# Tuning a nanobody's loops against an archaeal DUF3892 protein

The starting design is a nanobody with no reliably modelled position on its target, a DUF3892 domain-containing protein from Archaea. All structures and binding effects described here are computed predictions, not experimental findings.

Target sequence: MAKWADYLISEVKYGKNHLIEEVKFHTDVDGVISEPKMVDRSQIAHNVKNGKTYRIIFHSLKGWKLGNLINVLRVSGDYFIRIDKNKVDRDFLGQIPEF

Starting nanobody: EVQLVESGGGLVQPGGSLRLSCAASGFTSSNFVMGWFRQAPGQEREFVAWILWSTGSTRYSDSAKGRFTISRDNAKNTVYLQMNSLKPEDTGVYFCAKSDHLARRPDVYDSWGQGTQVTVSS

Predicted starting complex, target first:
């Protein structure tokens, strides 16, 4: 499938210990970005484990600007969700809006 | 500065093939798409295809699907459009363009080449 990613993340809610609680995500339906839906942290990790991709997007006057793909990183038996590859005990999706 | 230079246009008979090239320079990241647009006289620029630089993922217009293939060569900073089974309605000026946004509309592309003429005629 020729897509920017399987899922696109526009906003994040961080919870305890700066771990993602929920994100607002979208899909690319034939060149049109869907309305947002909510998904929690464990579902993101599950989808990535099953080969799905997530990419950050930024809202702008021109539409949706491309951001980085996310990674699910294993650290000492735990996992963390980040736009970089730093193995630290916090999630980080960059400078997207929080809700 | 992003600079884009197209080449490879020409005259071809219906059913023929052409390969367009777009040499690019000045990139500072890989979070962008490169696109091909075409324009017939008196018409607006029409989306043909894009390729996401970071992953190689592609998207095509309905008229291009199955006939055209967009690709890239990272080492040469070059984007290609392989056009097969060409039809007279494919005639127009083909433009290479770059955007850091998810869109098919020409107004979200901020860098454009000068264009290369493709003419499909018997």
């Amino acid at each position: 499938m020729a897509k920017w990613a399987d899922y696109l993340i526009s906003e994040v809610k961080y919870g305890k210990n700066h771990l993602i609680e929920e994100v607002k995500f979208h899909t690319d339906v034939d060149g049109v970005i869907s309305e947002p839906k909510m998904v929690d942290r464990s579902q993101i990790a599950h989808n990535v484990k099953n080969g799905k991709t997530y990419r950050i997007i930024f809202h702008s006057l021109k539409g949706w600007k491309l951001g980085n793909l996310i990674n699910v990183l294993r650290v000492s038996g735990d996992y963390f969700i980040r736009i970089d590859k730093n193995k630290v005990d916090r999630d980080f999706l960059g400078q997207i809006p929080e809700f | 500065e992003v600079q884009l230079v197209e080449s490879g246009g020409g005259l071809v008979q219906p059913g023929g093939s052409l390969r367009l090239s777009c040499a690019a320079s000045g990139f500072t990241s890989s979070n962008f798409v490169m696109g091909w647009f075409r324009q017939a006289p008196g018409q607006e620029r029409e989306f043909v295809a894009w390729i996401l630089w970071s992953t190689g993922s592609t998207r095509y217009s309905d008229s291009a699907k199955g006939r055209f293939t967009i690709s890239r060569d990272n080492a040469k900073n070059t984007v290609y459009l392989q056009m097969n089974s060409l039809k007279p309605e494919d005639t127009g000026v083909y433009f290479c363009a770059k955007s850091d946004h998810l869109a098919r509309r020409p107004d979200v592309y901020d860098s454009w080449g000068q264009g290369t003429q493709v003419t499909v005629s018997s």

Residues are numbered sequentially along each chain, not by an antibody scheme. Mutations are always in the binder, and each candidate is made from the running best, initially the starting design.

## CDR3 and its neighbouring loops

Per the predictions, H101S+L102V appears to compromise binding. Both mutations shrink side chains in CDR3, the third binding loop: a histidine ring becomes a small hydroxyl group, and leucine becomes the shorter valine. Lost packing surface is a possible cause, but neither version has a dependable pose.

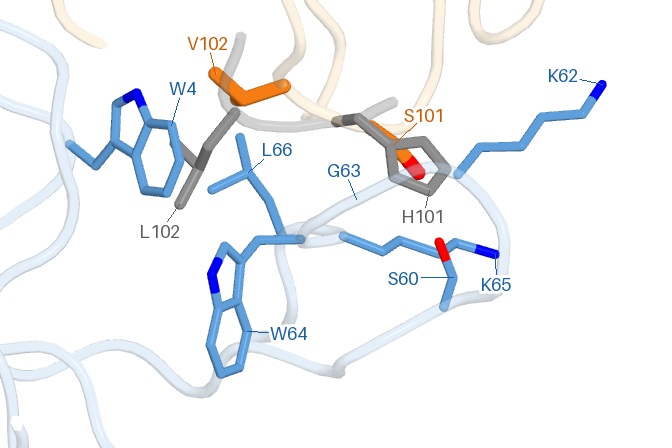
H101S+L102V, with old side chains in gray, new ones in orange and target residues, including Trp4, Trp64 and Leu66, in blue. Each close-up shows one of several predicted models, with close polar atoms joined by dashes; a bond that most other predictions lack is treated as absent in the text.

The L102F+D110N variant is predicted to lose affinity for the target. It puts a rigid aromatic ring at position 102 and removes a negative charge farther along CDR3. The binder's placement stays uncertain, and the two effects cannot be separated.

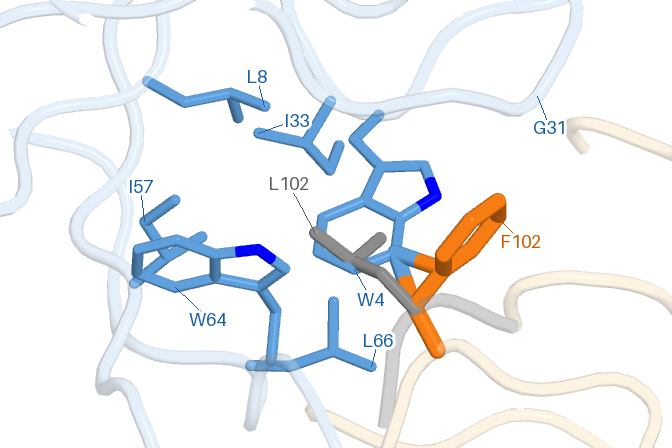
L102F with target residues including Trp4, Leu8, Ile33 and Leu66.

The S54E variant is a weaker predicted binder than the running best. A short, neutral CDR2 side chain becomes long and acidic. Glutamate generally needs a well-placed partner to offset shedding its water, but no trustworthy contacts show whether that matters here.

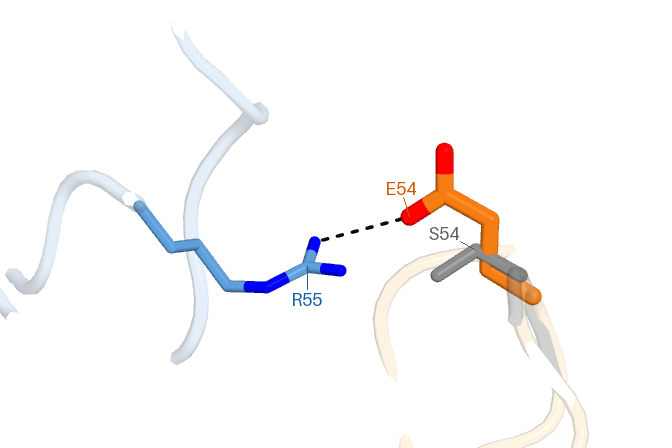
S54E with the target's Arg55.

With H101T in place, the binder is expected to hold the target more loosely. This single CDR3 mutation shows that threonine, though polar, is no substitute for His101. The ring's size or reach may matter, although the pose remains unresolved.

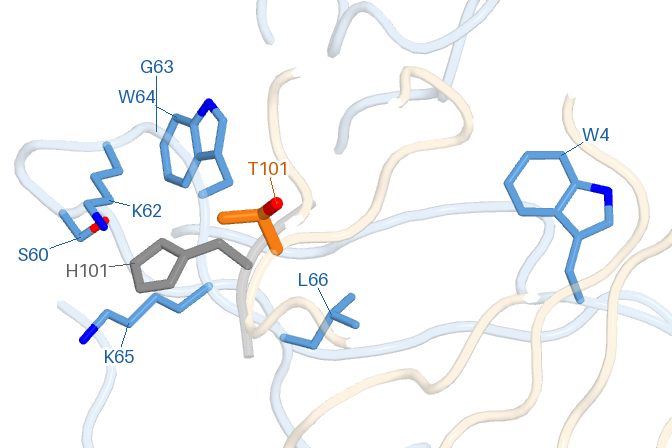
H101T with target residues including Ser60, Lys62, Trp64 and Lys65.

In the modelling, N31W+W50M+L52F appears to weaken binding. CDR1 trades a small amide for a bulky indole, while CDR2 loses a ring system at position 50 and gains a ring at 52. Redistributing aromatic bulk yields no settled pose, and no single mutation can be blamed.

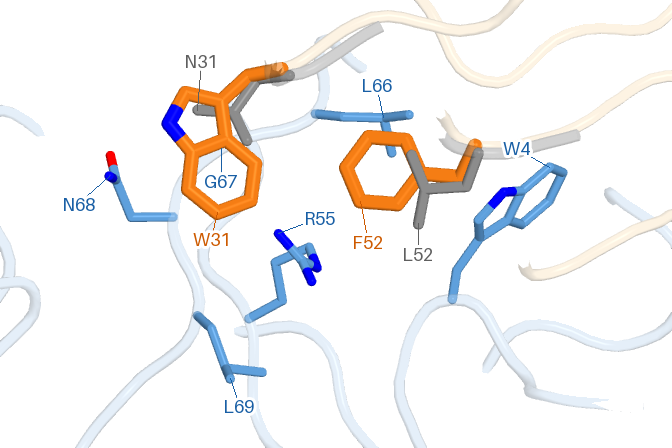
N31W+L52F with target residues including Trp4, Leu66 and Asn68.

The L52V+L102Q variant is computed to give up affinity. One leucine is shortened in CDR2 and another replaced by a polar amide in CDR3. Both changes reduce hydrophobic surface, though there are no reliable contacts to tie this to the result.

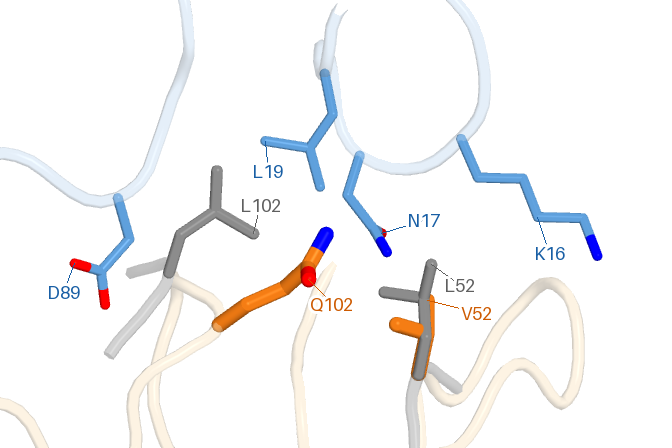
L52V+L102Q, with the old binder laid onto the new pose, beside target Lys16, Asn17, Leu19 and Asp89.

The H101L+R104K variant is modelled as a weaker binder than the running best. In CDR3, leucine removes the hydrogen-bonding ability of the His101 side chain, while lysine keeps the charge of Arg104 on a smaller end group. Without a firm pose, the cause stays open.

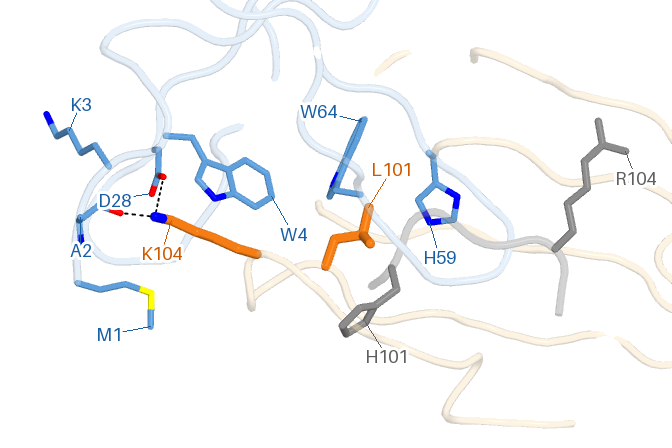
H101L+R104K, with the old binder laid onto the new pose, beside target residues including Trp4, Asp28 and Trp64.

## CDR1, CDR2 and the start of CDR3

With F32S in place, the binder is predicted to bind more loosely. Serine removes a large aromatic group from CDR1. That ring could support the loop's shape or touch the target, and the uncertain placement cannot distinguish the two. The starting design remains the running best.

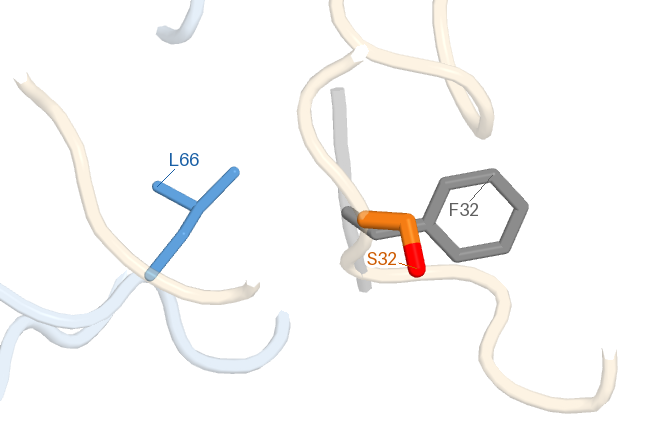
F32S with the target's Leu66.

Per the predictions, V33Q+R59H appears to boost binding greatly, and the nanobody now takes a well-defined pose. In CDR1, Gln33 hydrogen-bonds to the target's Trp4, something a valine side chain cannot do. In CDR2, His59 only grazes the target's Ala2. The hydrogen bond is the more plausible explanation, but this candidate alone does not isolate it. Both mutations are carried forward.

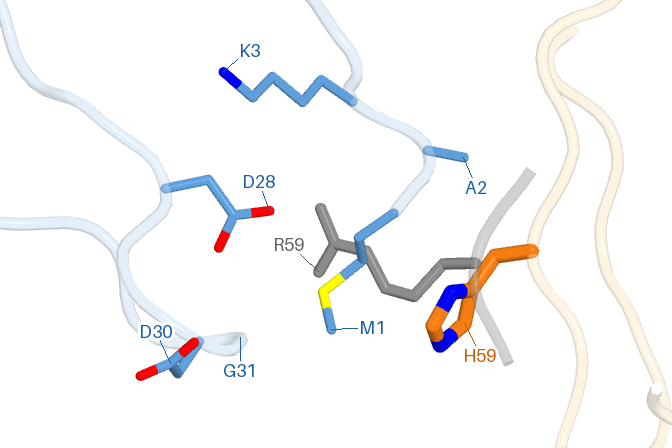
R59H with target residues including Ala2, Asp28 and Asp30.

The S54D+D100N+A103T variant is predicted to gain affinity. In CDR2, Ser54 only brushes the target's Arg55, whereas Asp54 forms a salt bridge with it. In CDR3, Asn100 keeps the backbone hydrogen bond to target Leu66 but gives up the packing of Asp100 against target Lys65. Thr103, like alanine, scarcely reaches target Trp4.

Elsewhere, the binder's Val108 comes to rest on target Lys62, which loses its salt bridge to the binder's Asp110, and the binder's Leu102 parts from target Ile33. The new charge pair may outweigh these losses, though no mutation is tested alone. Charge is evidently not enough in every setting, since S54E, with a longer side chain and in the starting design, fares worse. All three mutations join the running best.

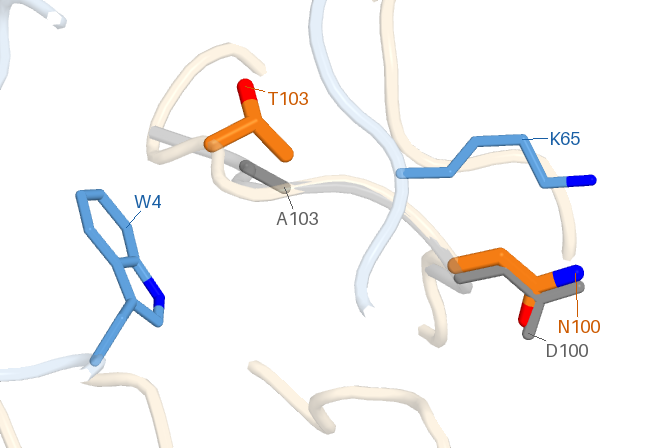
D100N+A103T with the target's Trp4 and Lys65.

## The loops facing target Trp4 and Leu66

The N31W+H101W variant is a far weaker predicted binder than the running best. Before the change, Asn31 in CDR1 lies against target Leu66 and Gly67. His101 in CDR3 hydrogen-bonds to target Ser60 and nestles along the stretch from Lys62 to Lys65. With both tryptophans, the defined pose disappears, perhaps because these close-fitting sites cannot accept such large rings.

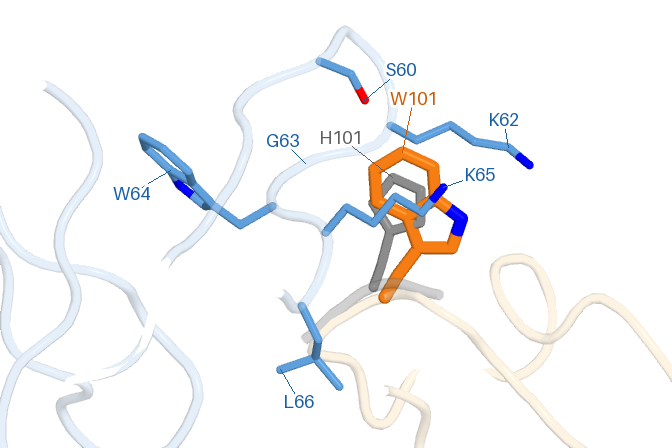
H101W with target Ser60 and Lys62 through Leu66.

With D54N+S99N+H101Q in place, the binder is expected to bind far more loosely. Asn54 lacks the charge that pairs with target Arg55, Asn99 enlarges a serine that just skims target Leu66, and Gln101 replaces the ring beside target Ser60 with a flexible amide. No reliable pose survives. Losing the charge or the ring could each contribute.

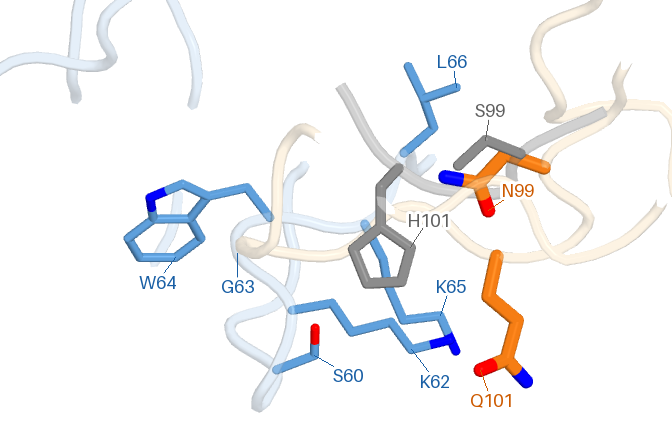
S99N+H101Q, laid onto the earlier design's pose, with target Ser60 and Lys62 through Leu66.

In the modelling, Q33M+L102Y+T103L appears to compromise binding severely. Methionine gives up the amide that bonds Gln33 to target Trp4. Tyrosine adds bulk and a hydroxyl where Leu102 sits among target Trp4, Leu8 and Leu66, its backbone bonded to that of Trp64. Leucine enlarges Thr103, which is only lightly in touch with Trp4. The pose becomes uncertain, plausibly because all three mutations alter the fit around the same tryptophan.

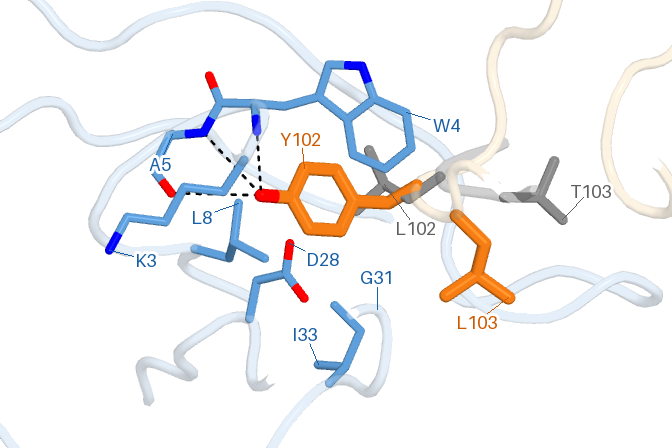
L102Y+T103L with target residues including Trp4, Leu8 and Ile33.

The F32L+W50R+T55K variant is predicted to lose much of its affinity. Phe32 has only marginal contact with target Leu66, as does Thr55 with target Arg55 and Leu69, but Trp50 presses against target Lys3 and Trp4. The candidate removes that broad CDR2 ring and brings positive charges near target Lys3 and Arg55. Lost packing and repulsion could both explain why it has no clear pose.

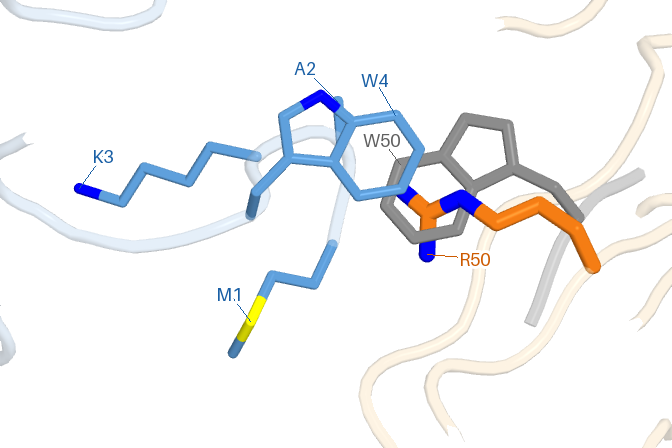
W50R with the target's Met1, Ala2, Lys3 and Trp4.

## The end of CDR2 and the middle of CDR3

The H59Y+L102V variant is a weaker computed binder than the running best. His59 has no lasting target contact, and Tyr59 merely grazes target Ala2. Val102 keeps the backbone bond to target Trp64 and the packing on Trp4 and Leu66, but touches Ile33 instead of Leu8. Valine may fill this hydrophobic patch less well, consistent with H101S+L102V, although neither candidate isolates it.

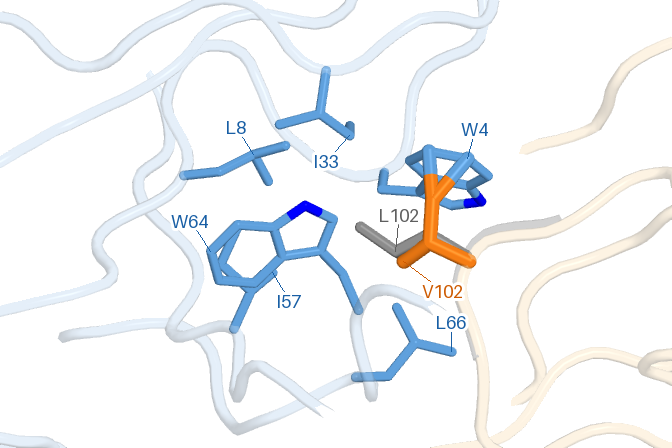
L102V with target residues including Trp4, Leu8, Ile33 and Leu66.

With T103M in place, the binder is predicted to hold the target more loosely. Met103 trades threonine's faint contact with target Trp4 for packing on Gly63. The binder's Leu102 also reaches target Ile57, and its Arg105 hydrogen-bonds to the backbone of target Lys62. However, its Asn31 leaves target Leu66, and its Gln33 now rests against target Trp4 without the hydrogen bond. The CDR1 losses seem to outweigh the CDR3 gains, so Thr103 stays.

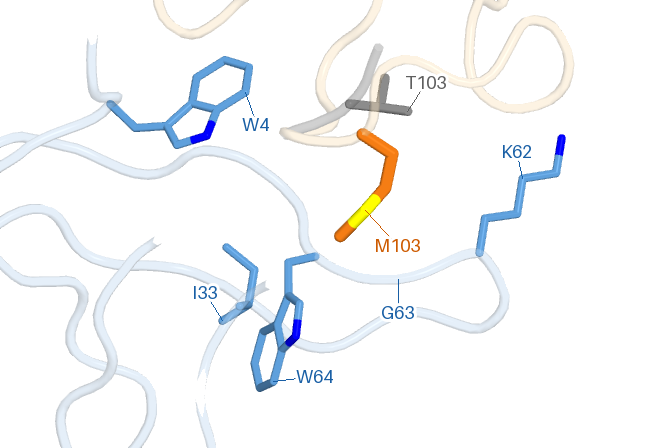
T103M with target residues including Trp4, Lys62 and Gly63.

Per the predictions, H59R appears to boost binding. Where histidine makes no steady contact, the longer, positively charged arginine forms a salt bridge with target Asp28. The binder's Leu102 also regains its packing on target Ile33. The mutation is kept. Because it restores the starting residue, it suggests that the large gain from V33Q+R59H comes from Gln33.

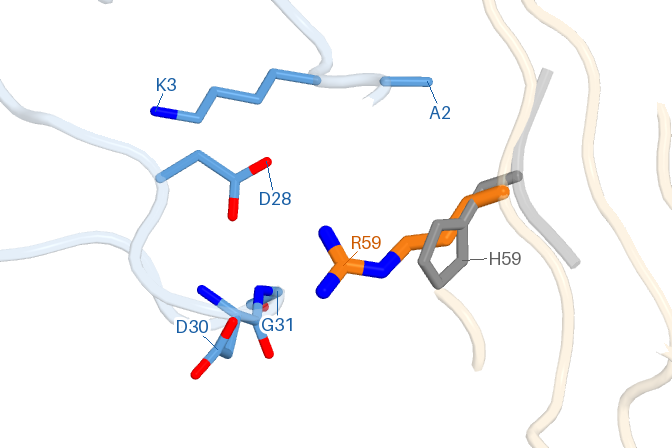
H59R with target residues including Ala2, Asp28 and Asp30.

## The whole interface

The overall best design carries V33Q+S54D+D100N+A103T. It has a confidently modelled interface and is predicted to bind far better than the start.

Final nanobody: EVQLVESGGGLVQPGGSLRLSCAASGFTSSNFQMGWFRQAPGQEREFVAWILWDTGSTRYSDSAKGRFTISRDNAKNTVYLQMNSLKPEDTGVYFCAKSNHLTRRPDVYDSWGQGTQVTVSS

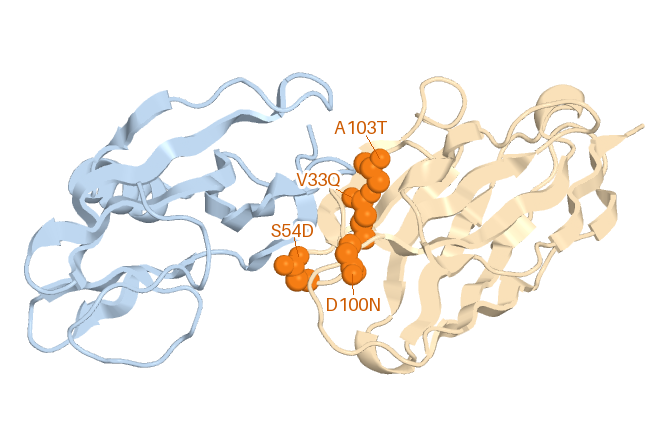
The final complex, with the target pale blue, the binder pale orange and side chains that differ from the start as orange spheres.

The predictions favor a binder that gathers around the target's Trp4 and Leu66. Gln33 supplies an amide that hydrogen-bonds to Trp4, while Trp50, Leu52 and Leu102 provide hydrophobic cover. The compact Asn31 lies on target Leu66 and Gly67 and hydrogen-bonds to Asn68.

In CDR3, the backbones of Asn100 and Leu102 pair with the target strand at Leu66 and Trp64, and Val108 rests on target Lys62. Histidine, which combines a flat ring with hydrogen bonding, is preferred at 101 and leucine at 102: every candidate replacing either fares worse, though most carry other mutations too. In CDR2, the predictions favor complementary charges, with Asp54 facing target Arg55 and Arg59 facing target Asp28.

They disfavor serine at 32, methionine at 103, and combinations that put tryptophan at 31 or positive charges at 50 and 55. Added contacts appear to be a poor trade when they cost the hydrogen bond between the binder's Gln33 and the target's Trp4.